# Mutating a minibinder against a glutathione S-transferase C-terminal domain-containing protein

The target is a glutathione S-transferase C-terminal domain-containing protein from Gammaproteobacteria.

Target sequence: MAFSQTDPNNYLHSQSANALPEMLAMITQFDTEFKGLLERYRCAKRYHEPTLTTDRQACEQYISKLELRLIQHQYLISNHPSLADLALMPFIRQFARVERQWYLQAPYPKLRQWLNHYLQSKMFTKVMAQYPLWLETKQDYIFGHGQ

Starting binder: NSGGGGESAQEEADRKEAETRRELRAAAAKVKNPSLRELAQVIADNTDDPLALALTLYPIKKVLAQ

The predicted pose of the binder on its target:
């Protein structure tokens, strides 16, 4: 079943009433905690800092929890897609690009499958075709570096 | 605008982000499902990630088109 071609009403509505506090908590944690950790990891790679592995491992505390969720169900919250998937996907896309070869071999096979599903979706393709340059530019600056 | 024409890549990205955030807020307000509406509004109000805004807006517009 093509994720981007399913009824958006069904895929956005499923389990919302019972999962809302959980989705809000997860999104907030990534926006306030993971974002900073990812920024340090990206900077460590870009500037060849000796903390690279430690900075990655800090991110992995959050990444491993996502893997555990995806072992239990097809999407982050349930077996149905949610806005939590869409909100977190950009963080994971950035994480996956820092050390690409390591990521491809890392012990997160469900996370890789989940990310690839979204990156190959019609939705993602259309969004990137409409906004390819400014979205990539803005994501590069989202961790607080305009330099 | 003052005719300088020299909007930087960062300034253009900030403007596009603001436009997308405004559009998502407007779209989210029209969503009938209260949990989905609240979640979309939280994303619109709190995320710094323009990709998250654009990816959220896309399916919300599909929901509204039904």

Every structure and binding outcome here is a computed prediction, not a measurement.

## Round 1: A13L+E17L+L55E

In the binder's first helix, Ala13 touches target Lys138 and Glu17 forms a salt bridge with it. Third-helix Leu55 meets target Met89, Pro90, Met123 and Val127. How would these mutations shift binding?

Prediction: It would likely weaken, so the starting design remains the baseline.

No reliable pose emerges. Losing a salt bridge and burying a charge are both plausible costs.

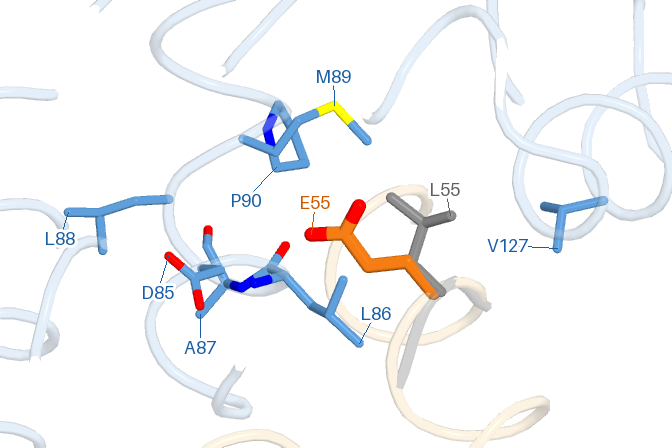
L55E overlaid on the earlier pose near target Met89, Pro90 and Val127, with the old side chain gray, the new orange and the target blue. Dashes in these pictures mark polar contacts in a single prediction; a bond that most other predictions lack is treated as absent in the text.

## Round 2: L51W

Binder Leu51, in the third helix, nestles among target Pro90, Phe124, Leu135 and Gln139. What does tryptophan do to the interaction?

Prediction: It loosens it greatly.

The binder cannot be placed with confidence, suggesting that the pocket is too small for a double ring.

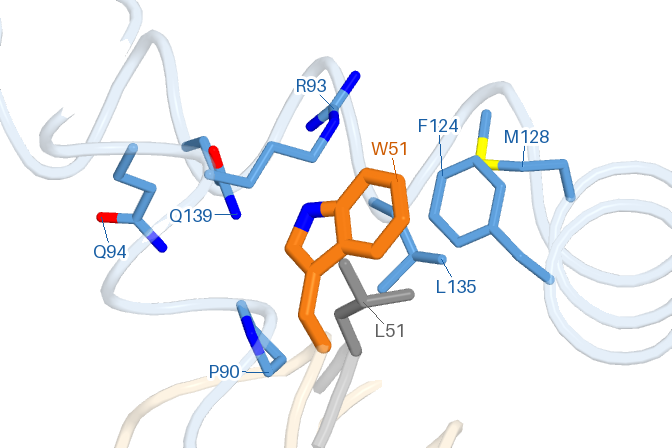
L51W with target Pro90, Phe124 and Leu135.

## Round 3: P59E

Binder Pro59 sits within the third helix, against target Tyr11, Leu12 and Leu86. Is glutamate here affinity-enhancing, affinity-reducing or neutral?

Prediction: Strongly affinity-enhancing. This becomes the baseline.

Glu59 rests against target Leu86 and Met123, with no new salt bridge. The gain may come from removing proline, which cannot donate the backbone hydrogen bond a regular helix needs.

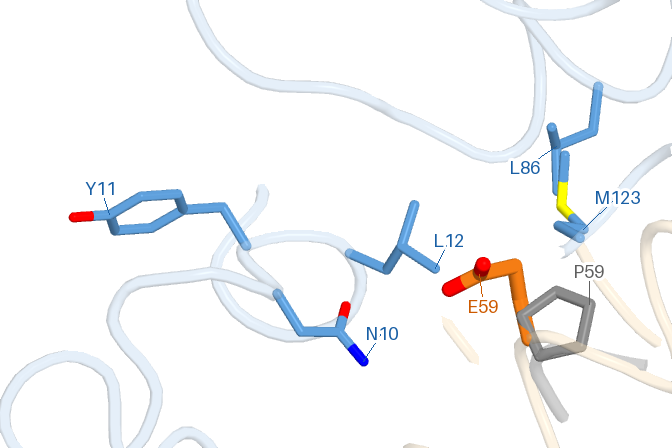
P59E with target Tyr11, Leu86 and Met123.

## Round 4: T47S+A54V

Binder loop residue Thr47 grazes target Asp31, and third-helix Ala54 touches target Tyr131. Is this variant a downgrade from the baseline?

Prediction: Yes, a downgrade.

Ser47 stays marginal, Val54 adds target Val127 and Trp134, and binder Asp49 gains a hydrogen bond to target Gln139. These contacts do not explain the loss, though valine's low helix preference might contribute.

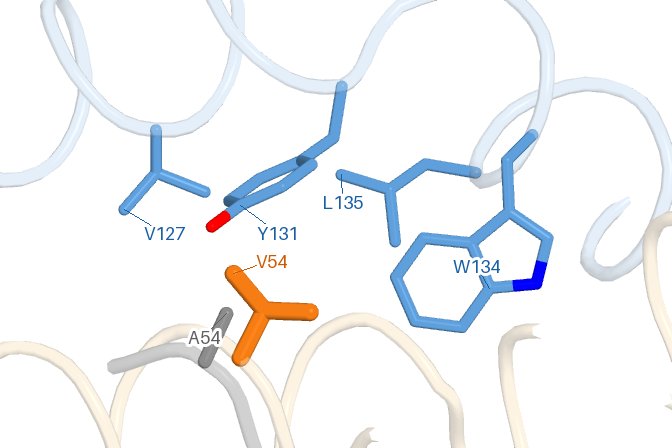
A54V with target Val127, Tyr131 and Trp134.

## Round 5: L39F

Leu39, in the binder's second helix, fills a hydrophobic patch of target Leu20, Met23, Leu24 and Leu83. Does phenylalanine give the target a stronger partner?

Prediction: No, a far weaker one.

The modelled pose becomes unreliable. Phenylalanine is also hydrophobic, so its bulk and rigid shape are the likely trouble.

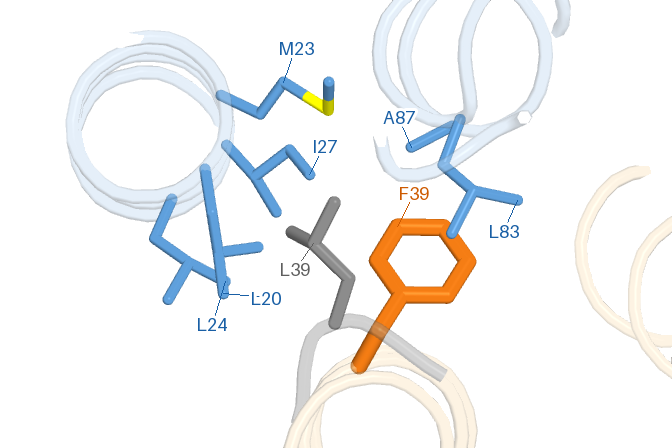
L39F with target Met23, Leu24 and Leu83.

## Round 6: A9S+E38I+P50E

Binder Glu38, in the second helix, leans on target Leu20. First-helix Ala9 and third-helix Pro50 have no consistent partner in the baseline. How would binding respond to changing all three?

Prediction: It would likely weaken.

Ser9 stays clear, Ile38 reaches target Leu20 and Leu24, and Glu50 meets target Trp134. The added contacts leave the decline unexplained.

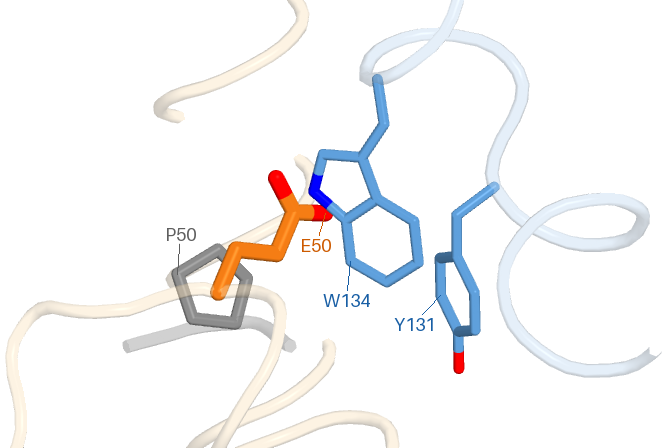
P50E with target Tyr131 and Trp134.

## Round 7: E38L+A40V

On the binder's second helix, Glu38 contacts target Leu20 and Ala40 brushes target Leu83. What does this pair of mutations do to the interaction?

Prediction: It loosens it.

Leu38 only skims target Leu24, and Val40 gains nothing. Binder Leu36 and Thr56 both lose target Leu83, hinting that the helices sit less snugly.

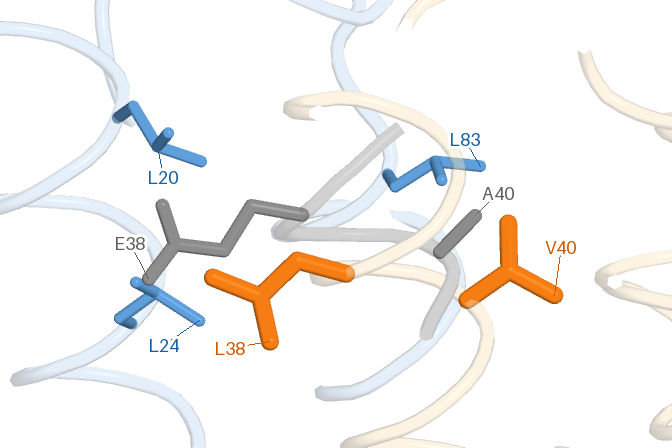
E38L+A40V with target Leu20, Leu24 and Leu83.

## Round 8: R25K

Binder Arg25, in the first helix, makes no lasting contact with the target. Does lysine enhance affinity, reduce it or leave it alone?

Prediction: It is roughly affinity-neutral, and the baseline stays.

Lys25 keeps the charge and remains off the interface, which probably explains the tie. Elsewhere, binder Val63 gains target Pro8 while binder Glu38 loses target Leu20.

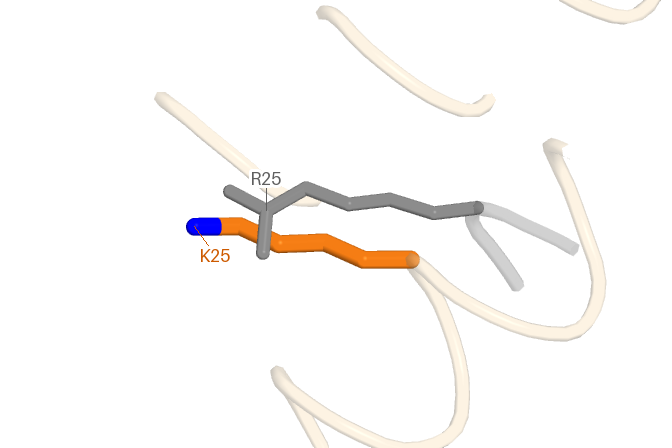
R25K, with no target residue near enough to draw.

## Round 9: A9E+L55M+Y58E

Binder Ala9 lies off the interface. Binder Leu55 touches target Leu86, Met123 and Val127, and Tyr58, one turn along, covers target Met123, Lys126 and Val127. Should this variant count as a downgrade?

Prediction: Yes, a step down.

Glu9 grazes target Leu133, Met55 adds target Met89 and Phe124, and Glu58 forms a salt bridge with target Lys126. These gains may not repay the loss of an aromatic ring, but no mutation is isolated.

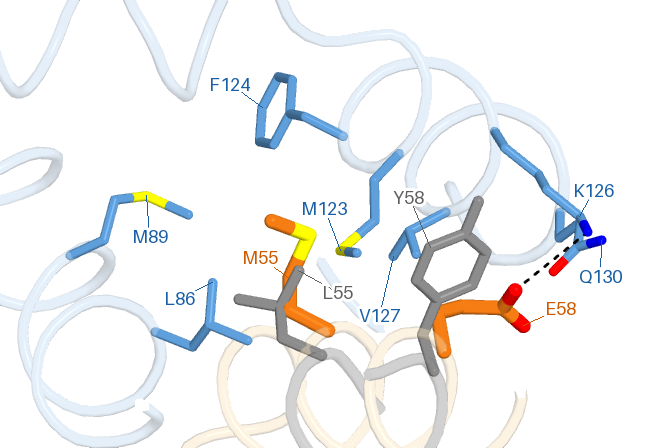
L55M+Y58E with target Met123, Lys126 and Val127.

## Round 10: L39R+A40V+V42G

Along the binder's second helix, Leu39 occupies its hydrophobic patch, Ala40 skims target Leu83 and Val42 touches target Leu24. Do these mutations make a stronger partner?

Prediction: No, a much weaker one.

The pose shifts, with Arg39 touching target Leu24 and Ile27 and forming a salt bridge to target Asp31. Val40 and Gly42 hold no contact, and binder Leu36, Glu38 and Ile43 lose packing. The charge may displace the helix, and glycine may destabilize it.

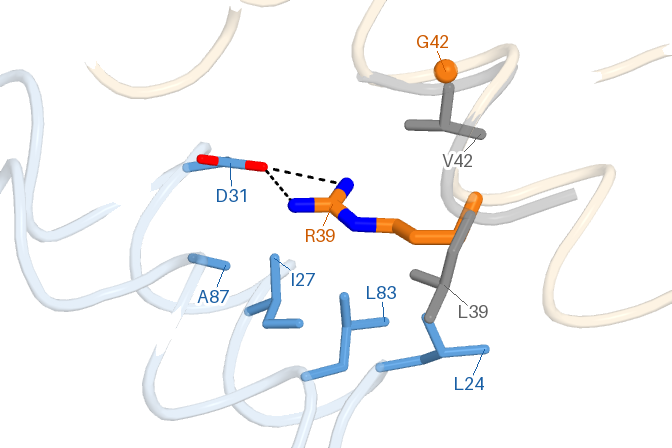
L39R+V42G with target Leu24, Ile27 and Asp31, the old binder overlaid on the new pose.

## Round 11: G4S+L39V+V63I

Binder Leu39 contacts target Leu20, Met23, Leu24 and Leu83. Gly4, in the binder's opening loop, and third-helix Val63 lack steady partners. Which way would binding move?

Prediction: It would probably strengthen. All three mutations join the baseline.

Val39 trades target Leu20 for Leu12, while binder Ser35 picks up that Leu20. Ile63 reaches target Pro8 and Tyr11, and Ser4 stays free. A better fit at 39 or longer reach at 63 could be responsible.

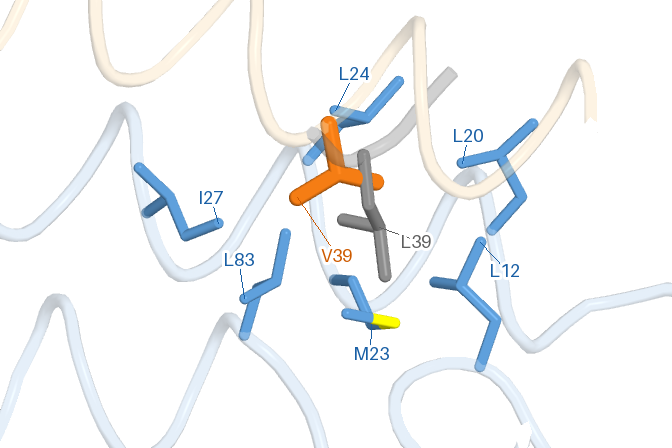
L39V with target Leu12, Met23, Leu24 and Leu83.

## Round 12: A13L+E17S+A52L

Binder Ala13 and Glu17 both touch target Trp134 and Lys138, contributing a backbone hydrogen bond and a salt bridge respectively. Third-helix Ala52 sits against target Ala87 and Pro90. What happens to the interaction?

Prediction: It loosens sharply.

No dependable pose results. The leucines may crowd spaces suited to alanine, and serine cannot preserve the salt bridge.

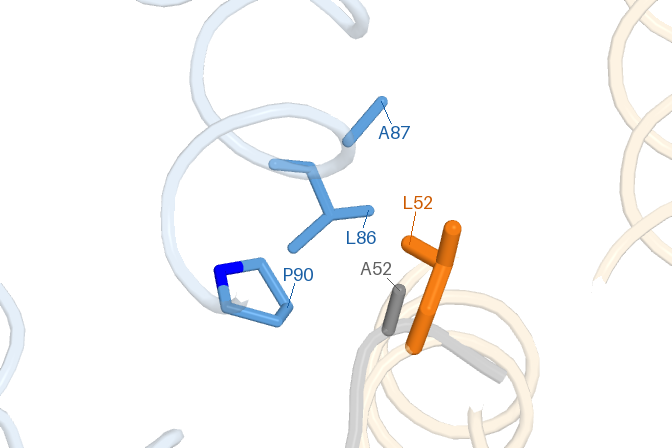
A52L with target Leu86, Ala87 and Pro90.

## Round 13: K16R

Binder Lys16, in the first helix, lies against target Trp134. Is arginine affinity-enhancing, affinity-reducing or neutral?

Prediction: About neutral, so it is not kept.

Arg16 holds the same contact, suggesting that either long, positive side chain suits the ring.

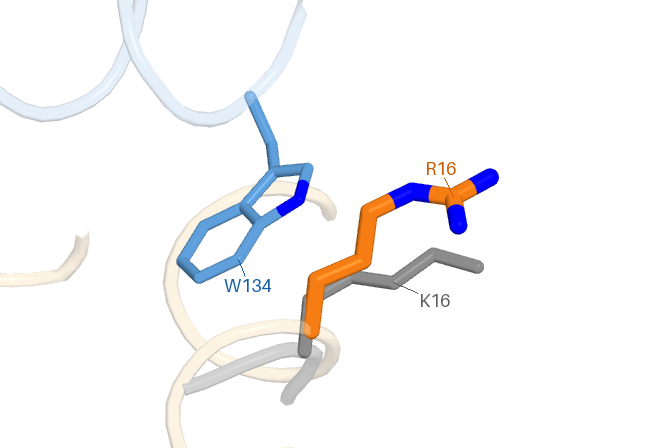
K16R with target Trp134.

## Round 14: L57V+E59F

In the binder's third helix, Leu57 has no regular target partner. Glu59 now touches target Tyr11, Leu86 and Met123, hydrogen bonding to the tyrosine. Is replacing both a downgrade?

Prediction: Yes, a large one.

Phe59 contacts target Pro8, Leu83 and Leu86, leaving Tyr11 and Met123, while Val57 stays off the interface. The ring may fit poorly, or valine may weaken the binder's fold.

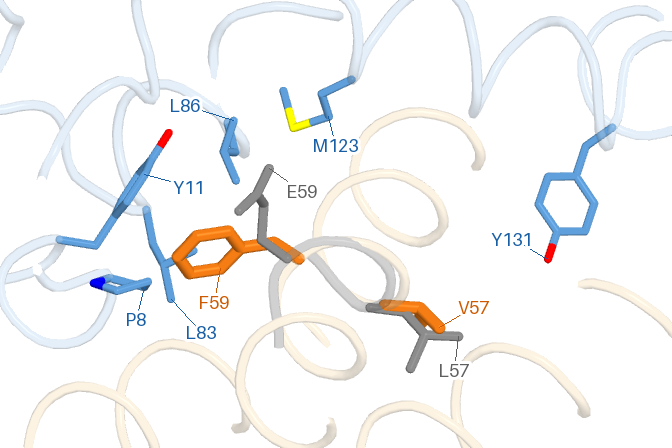
L57V+E59F with target Pro8, Tyr11, Leu83 and Leu86.

## Round 15: Q10K+K16R

On the binder's first helix, Gln10 meets target Tyr141 and Lys16 meets target Trp134. Does the target gain a stronger partner?

Prediction: No, a roughly equivalent one, and the baseline stands.

Both contacts persist. Arg16 adds target Tyr131, while binder Pro50 and Leu51 lose target Leu135, changes that may offset each other.

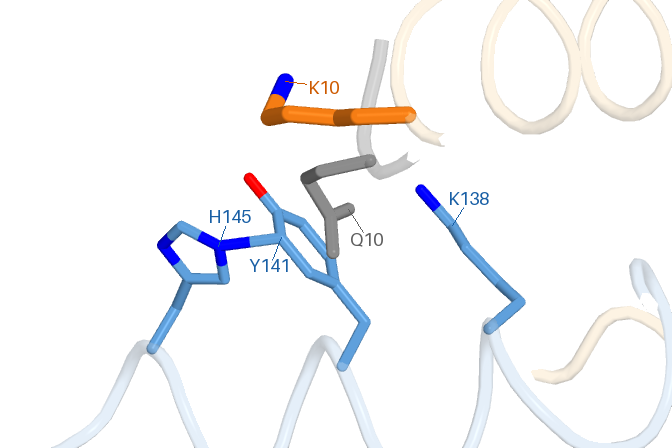
Q10K with target Lys138, Tyr141 and His145.

## Round 16: Q10R+K16R+Y58V

Binder Gln10 and Lys16 rest on target Tyr141 and Trp134, and binder Tyr58 spans target Met123, Lys126 and Val127. How would binding shift?

Prediction: It would likely weaken.

Both arginines keep the old contacts, but Val58 reaches only target Val127, and binder Leu55 loses target Met89. Since K16R alone is neutral and position 10 tolerates lysine, the missing ring is the likeliest cause.

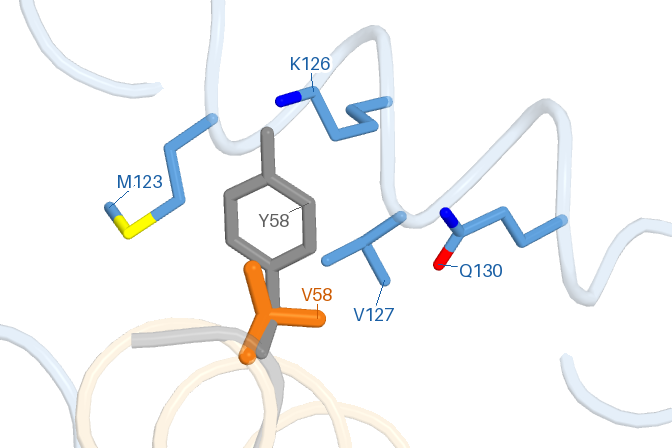
Y58V with target Met123, Lys126 and Val127.

## Round 17: L36A+I63E

Binder Leu36, in the second helix, touches target Leu12 and Leu83, and binder Ile63 touches target Pro8 and Tyr11. What do these mutations do to the interaction?

Prediction: They tighten it, and both are kept.

Ala36 only brushes target Gln15 and Leu83, and Glu63 retains target Tyr11. Binder Lys16 gains target Tyr131 and binder Glu38 regains target Leu20, while binder Glu59 loses its hydrogen bond. The binder may settle better overall, but the contacts offer no clear explanation.

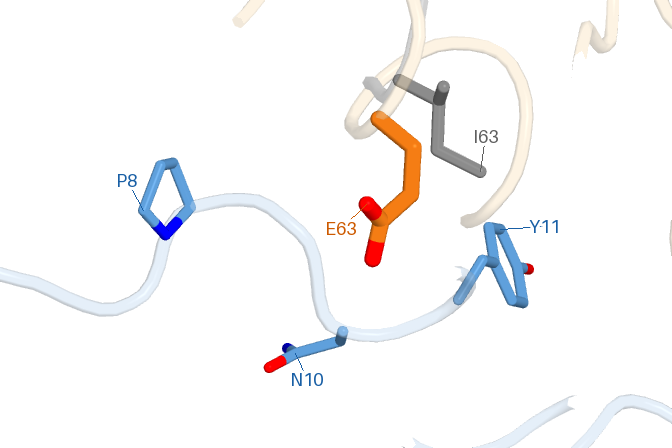
I63E with target Pro8, Asn10 and Tyr11.

## The resulting design: G4S+L36A+L39V+P59E+V63E

The best design combines rounds 3, 11 and 17. It has a confidently modelled interface and is predicted to bind far better than the start.

Final binder: NSGSGGESAQEEADRKEAETRRELRAAAAKVKNPSAREVAQVIADNTDDPLALALTLYEIKKELAQ

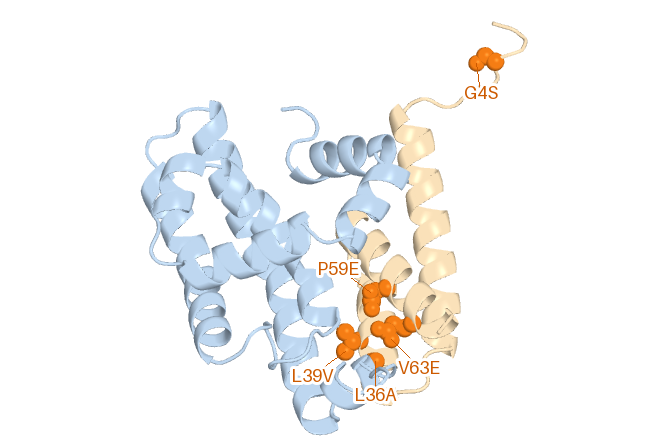
The final complex, with the target pale blue, the binder pale orange and side chains that differ from the start as orange spheres.

## What this target wants from a binder

The predictions favor a hydrophobic center of modestly sized side chains. Binder Val39, Val42 and Ile43 cover the patch around target Met23, Leu24 and Ile27. Binder Leu51, Leu55 and Tyr58 cover target Met89, Pro90, Met123, Phe124 and Val127, and both variants lacking that tyrosine fare worse, though each carries other mutations.

Around this center, the favored design pairs binder Asp14 and Glu17 with target Lys138, and binder Asp48 with target Lys35. Lysine or arginine at binder position 16 suits target Trp134. Glutamate in place of proline at 59 gives the clearest single predicted gain, while alanine at 36 and glutamate at 63 are supported only as a pair.

The predictions argue against large rings at binder positions 39 and 51. Less certainly, because the mutations come in groups, they disfavor charge at 39 or 55, bulk at 13 or 52, and phenylalanine at 59. Fit appears to matter more than added contact, since several variants gain packing or a salt bridge and still lose predicted affinity.